Mutating a minibinder against a DUF6792 domain-containing protein from Priestia

Target sequence: MQNKSLLSDSLRNKLTQLEYKGLKGKEAKITKLFKEEMGEKPPKFEIYTSEEIGVGQASGFDGAAIHFYDKERKINQVYYIFRGTEPKKDFGDVVYDALGIGVGKQNTQIDDAQEMYDVVETNINRQVKGSSLKVERYGDGHSLGGNLISTLALLKKILLT

Starting binder sequence: SEKEERLARMKAEMIALAYRILDILKVINGSQNLLQDAKEALEENEGTGYAVILRAIISILEAKIKALDAESNASVKELEEQLEEFERVMQ

Predicted structure:
């Protein structure tokens, strides 16, 4: 089925840049950006952040999701923005990790992203409770984010069958 | 029934593929983080013998990420196709 995303690529990029400063409490800024880019008011939306959910402090994972839900406009779309930060490493740590010696401690950011995804999806499912309007899901613009959201959505669908 | 057994096998294969994709994405994420760290270290160590090692590490990581990106893209497409086939068998 051909999907039409509510958000243009330009707007998605601007929201990704805004997420660097945190999306908590930024409903008015998101509304303003949407009006400027799309020429109309956004549909009703909810913002989820990794900070509010309590995910990512140890790993450096940082993420947000914006869920647009409007039955009259037939919109049910969620946009995930997943990012990570890490403490600066010195030369020895870089060489050590490149040699693969630290492999067993790699990389809990994807696990944290999966946890956030599960929490956000649970809240979305509760909010849309039995609506016939299917949720359409979008990841951020680089391939890692898109493939992660696609895989998580497919896995959930597979597990429910 | 034979249909039910086939569907169960297909479901198990799809789940395994999904987790394999997640494992690939974990390696990509870690490699991207390390690549950034190596580039920052190179900037701080220009003009030293360490720069040679850091450039080699960067080159290896870039090649690894490119290969894994391609594999993850192909694997997601494969998972989508398996789910479509599963749904066709279910009908």
């Amino acid at each position: 089925m051909q999907n039409k995303s509510l958000l243009s690529d330009s707007l998605r990029n601007k929201l990704t840049q805004l997420e660097y400063k945190g999306l908590k409490g930024k409903e008015a800024k998101i509304t303003k950006l949407f009006k400027e880019e799309m020429g109309e008011k956004p549909p009703k939306f909810e913002i989820y952040t990794s900070e509010e959910i309590g995910v990512g402090q140890a790993s450096g994972f940082d993420g947000a999701a914006i869920h647009f839900y409007d039955k009259e406009r037939k919109i049910n779309q969620v946009y995930y923005i997943f990012r990570g930060t890490e403490p600066k490493k010195d030369f020895g740590d870089v060489v050590y990790d490149a040699l693969g010696i630290g492999v067993g401690k790699q990389n809990t950011q994807i696990d944290d992203a999966q946890e956030m995804y599960d929490v956000v999806e649970t809240n979305i499912n509760r909010q849309v409770k039995g609506s016939s309007l299917k949720v359409e899901r979008y990841g951020d613009g680089h391939s890692l984010g898109g493939n992660l959201i696609s895989t998580l959505a497919l896995l959930k669908k597979i597990l429910l069958t | 029934s034979e249909k039910e057994e086939r569907l169960a096998r297909m479901k198990a294969e799809m789940i395994a593929l999904a987790y394999r994709i997640l494992d690939i994405l974990k390696v990509i994420n870690g490699s991207q983080n390390l690549l950034q760290d190596a580039k920052e270290a190179l900037e701080e160590n220009e003009g030293t013998g360490y720069a040679v090692i850091l450039r080699a590490i960067i080159s290896i990581l870039e090649a690894k990420i490119k290969a894994l990106d391609a594999e993850s893209n192909a694997s997601v497409k494969e998972l989508e196709e398996q789910l479509e086939e599963f749904e066709r068998v279910m009908q």

All structures and binding outcomes described here are computational estimates, and none was measured in an experiment.

Step 1. Asn33Asp, in the binder's first helix, was strongly disfavored by the calculation relative to the starting design, the initial incumbent. Asn33 had rested against target Glu86 and hydrogen bonded to it, whereas the mutant could not be placed reliably on the target. Aspartate probably replaced a hydrogen bond donor with a charge that the glutamate repelled.

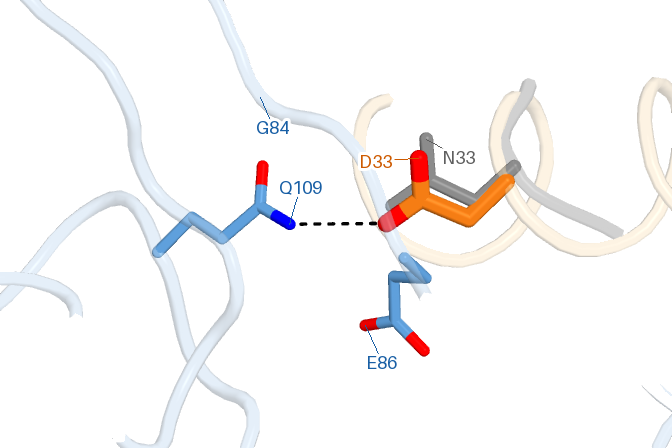
Asn33Asp near target Gly84, Glu86 and Gln109, with the old side chain gray, the new one orange and target residues blue. These views use one predicted model apiece and draw its polar contacts as dashes; the text follows the consensus of the predictions, so the two can differ.

Step 2. With Lys11Glu, also in the first helix, predicted affinity was far lower and the binding mode became uncertain. Lys11 had lain against target Ile158 and hydrogen bonded to the backbone of target Thr161. A carboxylate cannot donate to a backbone oxygen as lysine can, which may explain the loss.

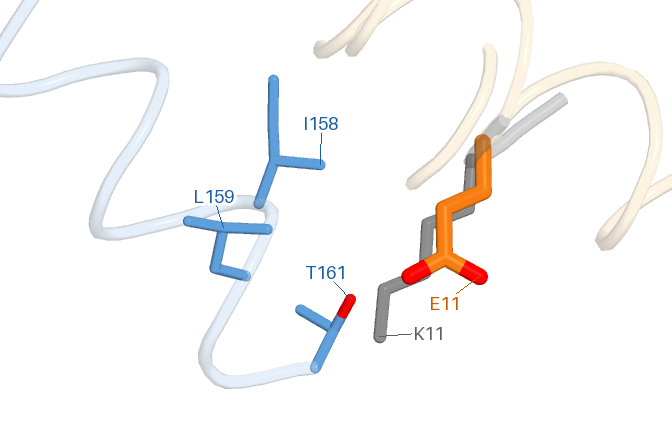
Lys11Glu beside target Ile158, Leu159 and Thr161.

Step 3. Leu83Tyr, in the second helix, made the binder more likely to bind, by the model, and became the incumbent. Leucine had touched only target Lys157, while the larger ring also reached target Leu154 and Ile158. Binder Asn33, Ile53 and Met90 gained contacts, and binder Leu79, Glu80 and Glu87 gave some up, so the benefit may have come from the ring or from this wider adjustment.

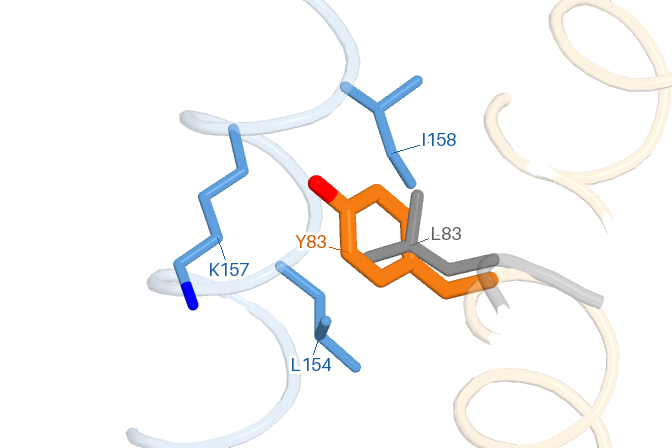
Leu83Tyr with target Leu154, Lys157 and Ile158.

Step 4. The combination of Ser72Gln, Leu79Tyr and Met90Ala was far inferior by the score. In the incumbent, these second-helix residues had supplied a hydrogen bond to target Asn147 and packing against target Leu154 and Thr161, respectively. The mutant had no dependable placement, and the damage could not be assigned to any one mutation.

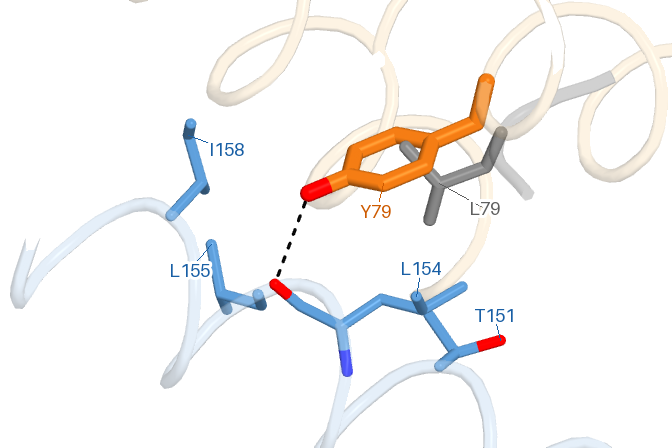
Leu79Tyr among target Thr151, Leu154, Leu155 and Ile158.

Step 5. Tyr83Ala left predicted affinity about unchanged, and tyrosine stayed. Alanine kept the contact with target Leu154 but not those with target Lys157 and Ile158. Binder Glu87 recovered its salt bridge to that lysine and binder Phe86 reached the isoleucine, perhaps in compensation. The ring was thus dispensable, and its extra contacts alone did not explain step 3.

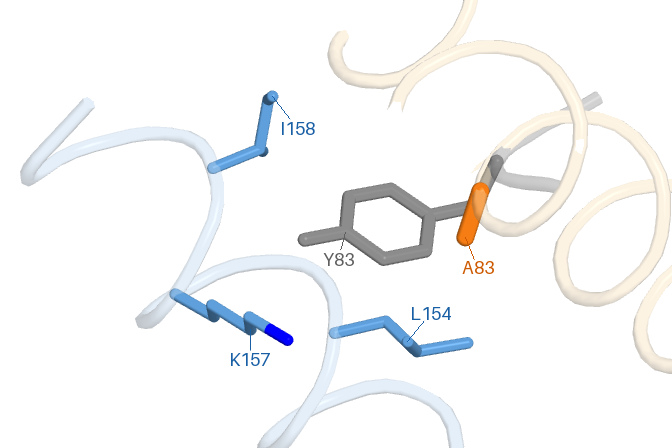
Tyr83Ala with target Leu154, Lys157 and Ile158.

Step 6. The calculation disfavored Glu44Lys in the first helix. Glu44 had formed a salt bridge with target Lys88, but the new lysine found no lasting partner, and the bridge from binder Asp37 to target Lys89 disappeared as well. A positive charge was probably ill suited to this lysine-bearing target loop.

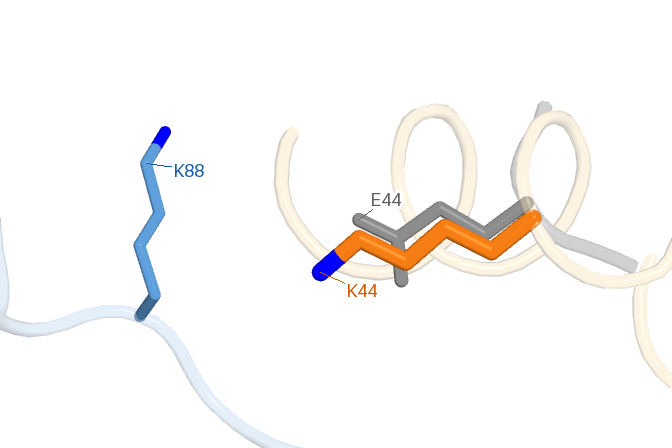
Glu44Lys near target Lys88.

Step 7. Tyr50Val, Leu79Met and Tyr83Glu together were about level with the incumbent by the score and were not kept. Val50 still touched target Phe91, Met79 held target Leu154 and added Thr151, and Glu83 gave up target Ile158 while forming a salt bridge with Lys157. These second-helix positions appeared accommodating, although gains and losses could have cancelled.

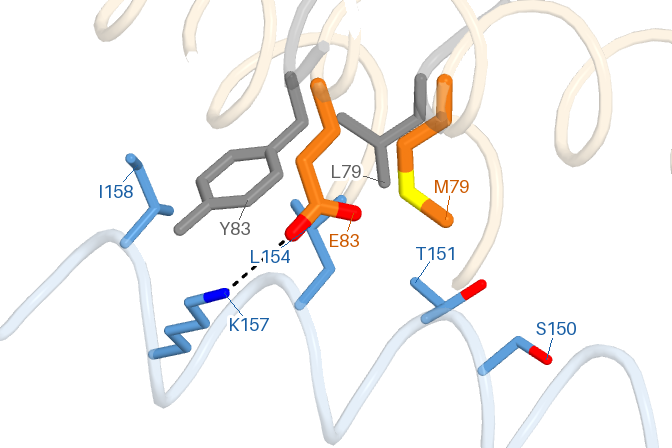
Tyr83Glu and Leu79Met with target Ser150, Thr151, Leu154, Lys157 and Ile158.

Step 8. Leu79Asn was less likely to bind, by the model. Asparagine still touched target Leu154, as leucine had, and binder Phe86 even gained target Ile158, so the contacts did not account for the decline. A plausible cause was the cost of removing water from a polar amide against a hydrophobic surface.

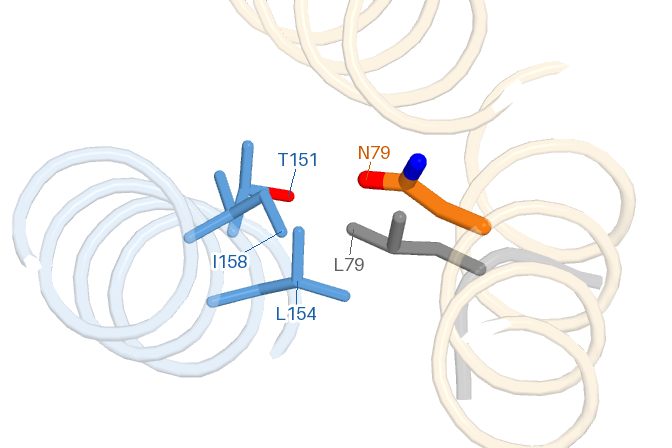
Leu79Asn near target Thr151, Leu154 and Ile158.

Step 9. Predicted affinity fell steeply with Tyr19Leu, Leu22Asn and Tyr50Trp, and the model settled on no reliable complex. The original residues had lain against target Leu155, Thr151 and Phe91, respectively. Putting asparagine into the first helix's hydrophobic face was a reasonable suspect, but its effect was not separated from the others.

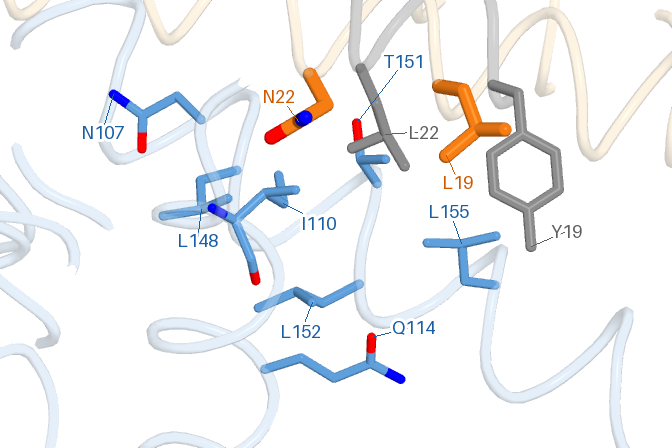
Leu22Asn and Tyr19Leu with target Asn107, Ile110, Gln114, Leu148, Thr151, Leu152 and Leu155.

Step 10. Gly30Met, in the first helix, proved far inferior by the score. Glycine had only grazed target Asn107, and methionine made no persistent contact. Meanwhile, binder Leu34 came away from target Val94 and Ala98, and binder Phe86 from target Thr161. The added bulk may have kept the helix from seating closely.

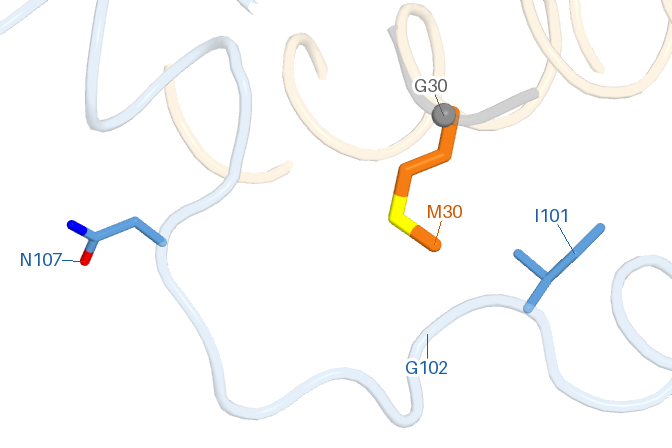
Gly30Met near target Ile101, Gly102 and Asn107.

Step 11. Asp37Ser was favored by the calculation and joined Tyr83 in the incumbent. This first-helix aspartate had formed a salt bridge with target Lys89, but it also sat close to the like charge of target Glu86. Serine still touched the lysine, and binder Leu54 gained target Val94. Relief of the repulsion apparently outweighed the lost bridge.

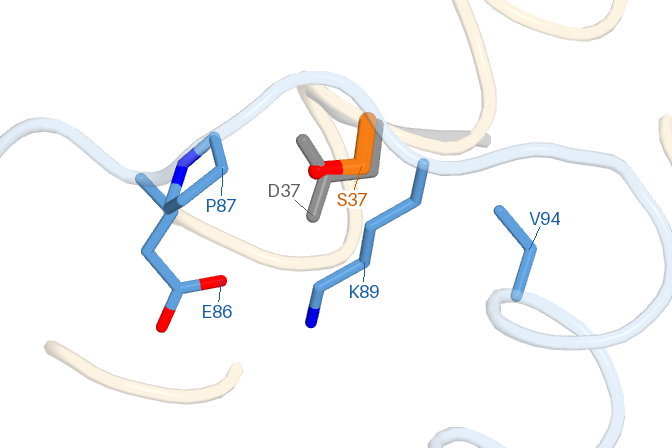
Asp37Ser among target Glu86, Pro87, Lys89 and Val94.

Step 12. Ile57Leu, in the second helix, made no appreciable difference to predicted affinity and was not adopted. Isoleucine had contacted target Val94, Val95 and Ala98, whereas leucine retained only Ala98, and binder Leu54 lost target Val94. The valine contacts therefore seemed to contribute little from these positions.

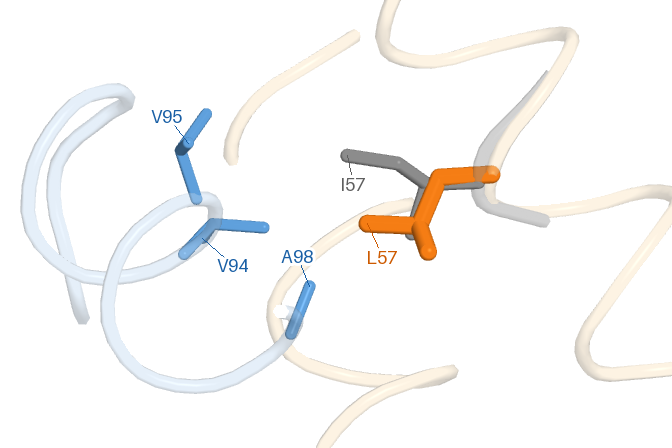
Ile57Leu with target Val94, Val95 and Ala98.

Step 13. Ile21Leu, Asn29Ala and Leu79Thr left the binder much less likely to bind, by the model, with no trustworthy placement. Ile21 had touched target Thr151 and Leu79 target Leu154, while Asn29 had hydrogen bonded to target Asn107 and Gln109 and leaned on Ile110. Alanine could not supply those side-chain bonds, though the other mutations may also have contributed.

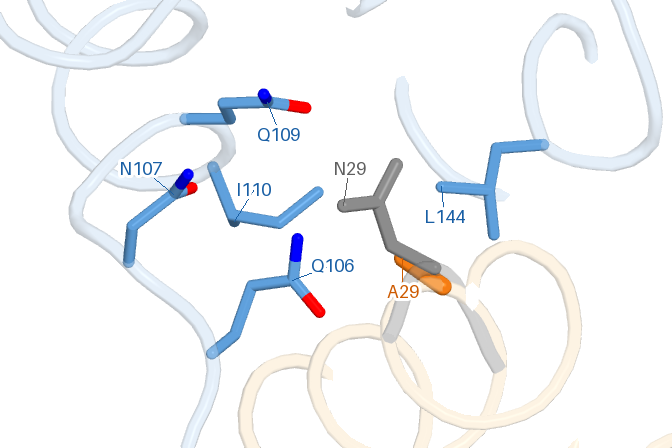
Asn29Ala among target Gln106, Asn107, Gln109, Ile110 and Leu144.

Step 14. Gln32Glu, Tyr50Arg and Ile57Leu together gave higher predicted affinity, and all were carried forward. Gln32, in the first helix, had merely brushed target Leu144, but Glu32 hydrogen bonded to target His142 and to both the side chain and backbone of Ser143. Binder Ile28 and Asn29 also engaged that serine. Arg50 maintained the contact with target Phe91, and Leu57 again kept only target Ala98. Since Ile57Leu alone had been neutral, the carboxylate accepting hydrogen bonds from this loop was an attractive explanation, but it was not separated from Tyr50Arg.

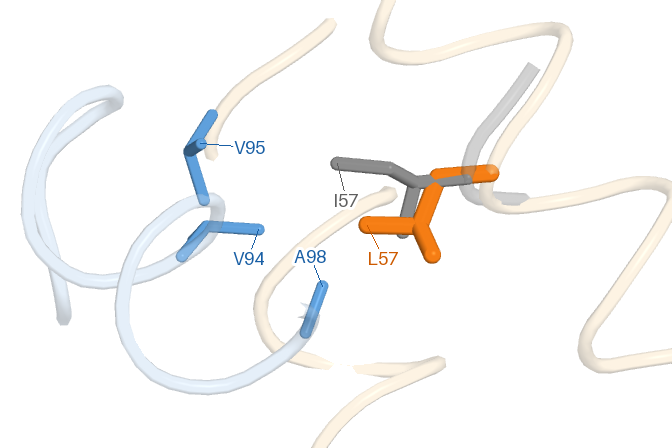
Ile57Leu with target Val94, Val95 and Ala98.

Step 15. Ala41Val, Leu54Asp and Phe86Trp were jointly disfavored by the calculation. Val41 made fuller contact with target Phe91 than alanine had, and Trp86 added target Ile158 to the existing Thr161 contact. Asp54, however, largely let go of target Phe91, and bonds from binder Glu44 to target Lys88 and binder Asn29 to target Asn107 were lost. A charge beside the aromatic ring may have been costly, although it was not tested alone.

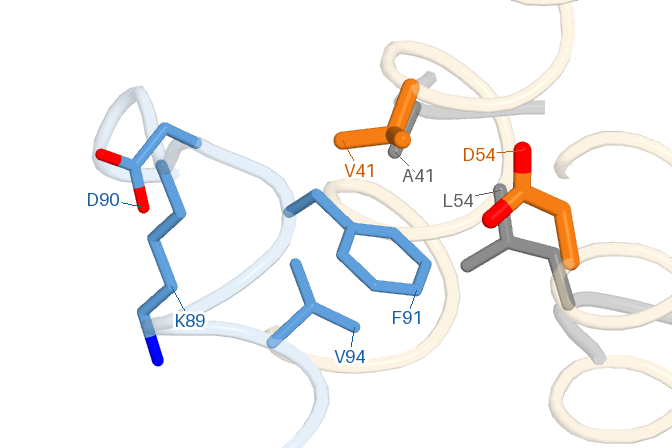
Ala41Val and Leu54Asp near target Lys89, Asp90, Phe91 and Val94.

Step 16. For Leu22Ile, Lys26Tyr and Asn29Tyr, predicted affinity was much lower and the complex was poorly defined. Leu22 had touched target Thr151, Lys26 had formed a salt bridge with target Asp111, and Asn29 had hydrogen bonded to target Asn107, Gln109 and Ser143. The tyrosines removed the charge and the amide and may have crowded the site, but individual effects remained unresolved.

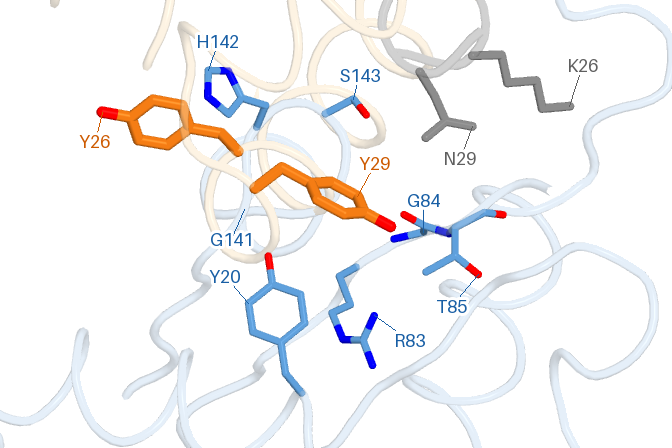
Asn29Tyr and Lys26Tyr laid onto the earlier design's pose, with target Tyr20, Arg83, Gly84, Thr85, Gly141, His142 and Ser143.

Step 17. Lys11Trp, Leu54Phe and Asp69Asn produced a design that was inferior by the score. Trp11 still lay against target Ile158, but its backbone hydrogen bond went to that residue instead of target Thr161. Phe54 added target Val94 to the Phe91 contact, and Asn69 lost the aspartate's faint contact with target His142. Binder Ile15 and Glu44 also lost some packing, and no single cause stood out.

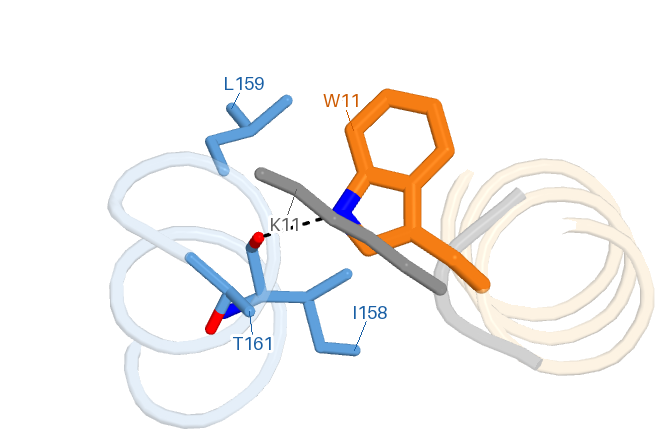
Lys11Trp beside target Ile158, Leu159 and Thr161.

Step 18. With Asn45Trp, Ser72Tyr and Glu80Val, the binder was less likely to bind, by the model. Trp45 reached target Phe91 more fully than asparagine had, Tyr72 exchanged serine's hydrogen bond to target Asn147 for bonds to its backbone and to target Thr151, and position 80 remained peripheral. Binder Asn73 lost its bond to target Asn147, and binder Ile15 and Glu44 lost packing. The larger residues may have disturbed more than they added.

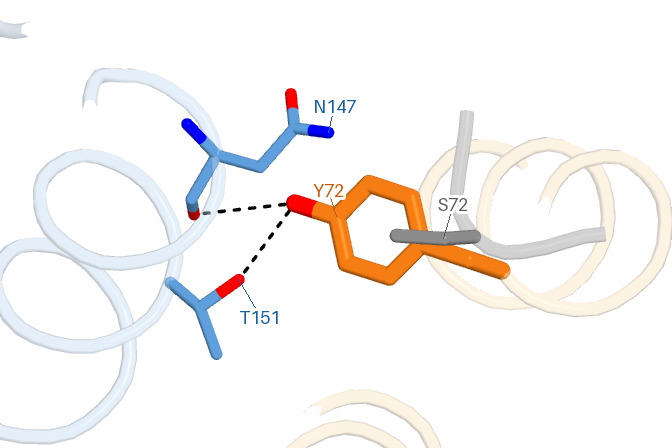
Ser72Tyr with target Asn147 and Thr151.

The best design was the incumbent from step 14, carrying Gln32Glu, Asp37Ser, Tyr50Arg, Ile57Leu and Leu83Tyr. Its interface was confidently modelled, and it was far superior to the starting design by the score.

Final binder sequence: SEKEERLARMKAEMIALAYRILDILKVINGSENLLQSAKEALEENEGTGRAVILRALISILEAKIKALDAESNASVKELEEQYEEFERVMQ

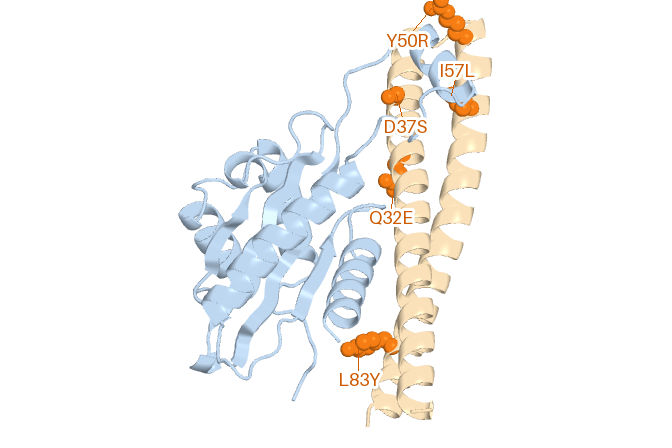
The whole final complex, with the target pale blue, the binder pale orange and side chains that differ from the start as orange spheres.

The predictions favored a largely hydrophobic binder face along the target helix from Asn147 to Leu159. Binder Met14, Ile15, Ala18, Tyr19, Ile21, Leu22, Leu25, Val76 and Leu79 supplied it, though most were not tested individually, and position 79 preferred leucine to asparagine. Binder Leu34, Ile53, Leu54 and Leu57 covered another patch around target Phe91, Val94 and Ala98. Binder positions 50, 57 and 83 accepted more than one side chain.

Among polar contacts, the clearest predicted preferences were binder Lys11 by the target Thr161 backbone, neutral Asn33 and Ser37 by target Glu86, and acidic Glu44 by target Lys88. Evidence from combined mutations also supported binder Lys26 by target Asp111, an amide at binder position 29, and Glu32 by target His142 and Ser143. The calculations argued against acids at binder positions 11, 33 and 37, lysine at 44, and bulk in place of Gly30. Extra contacts from larger side chains did not reliably raise predicted affinity.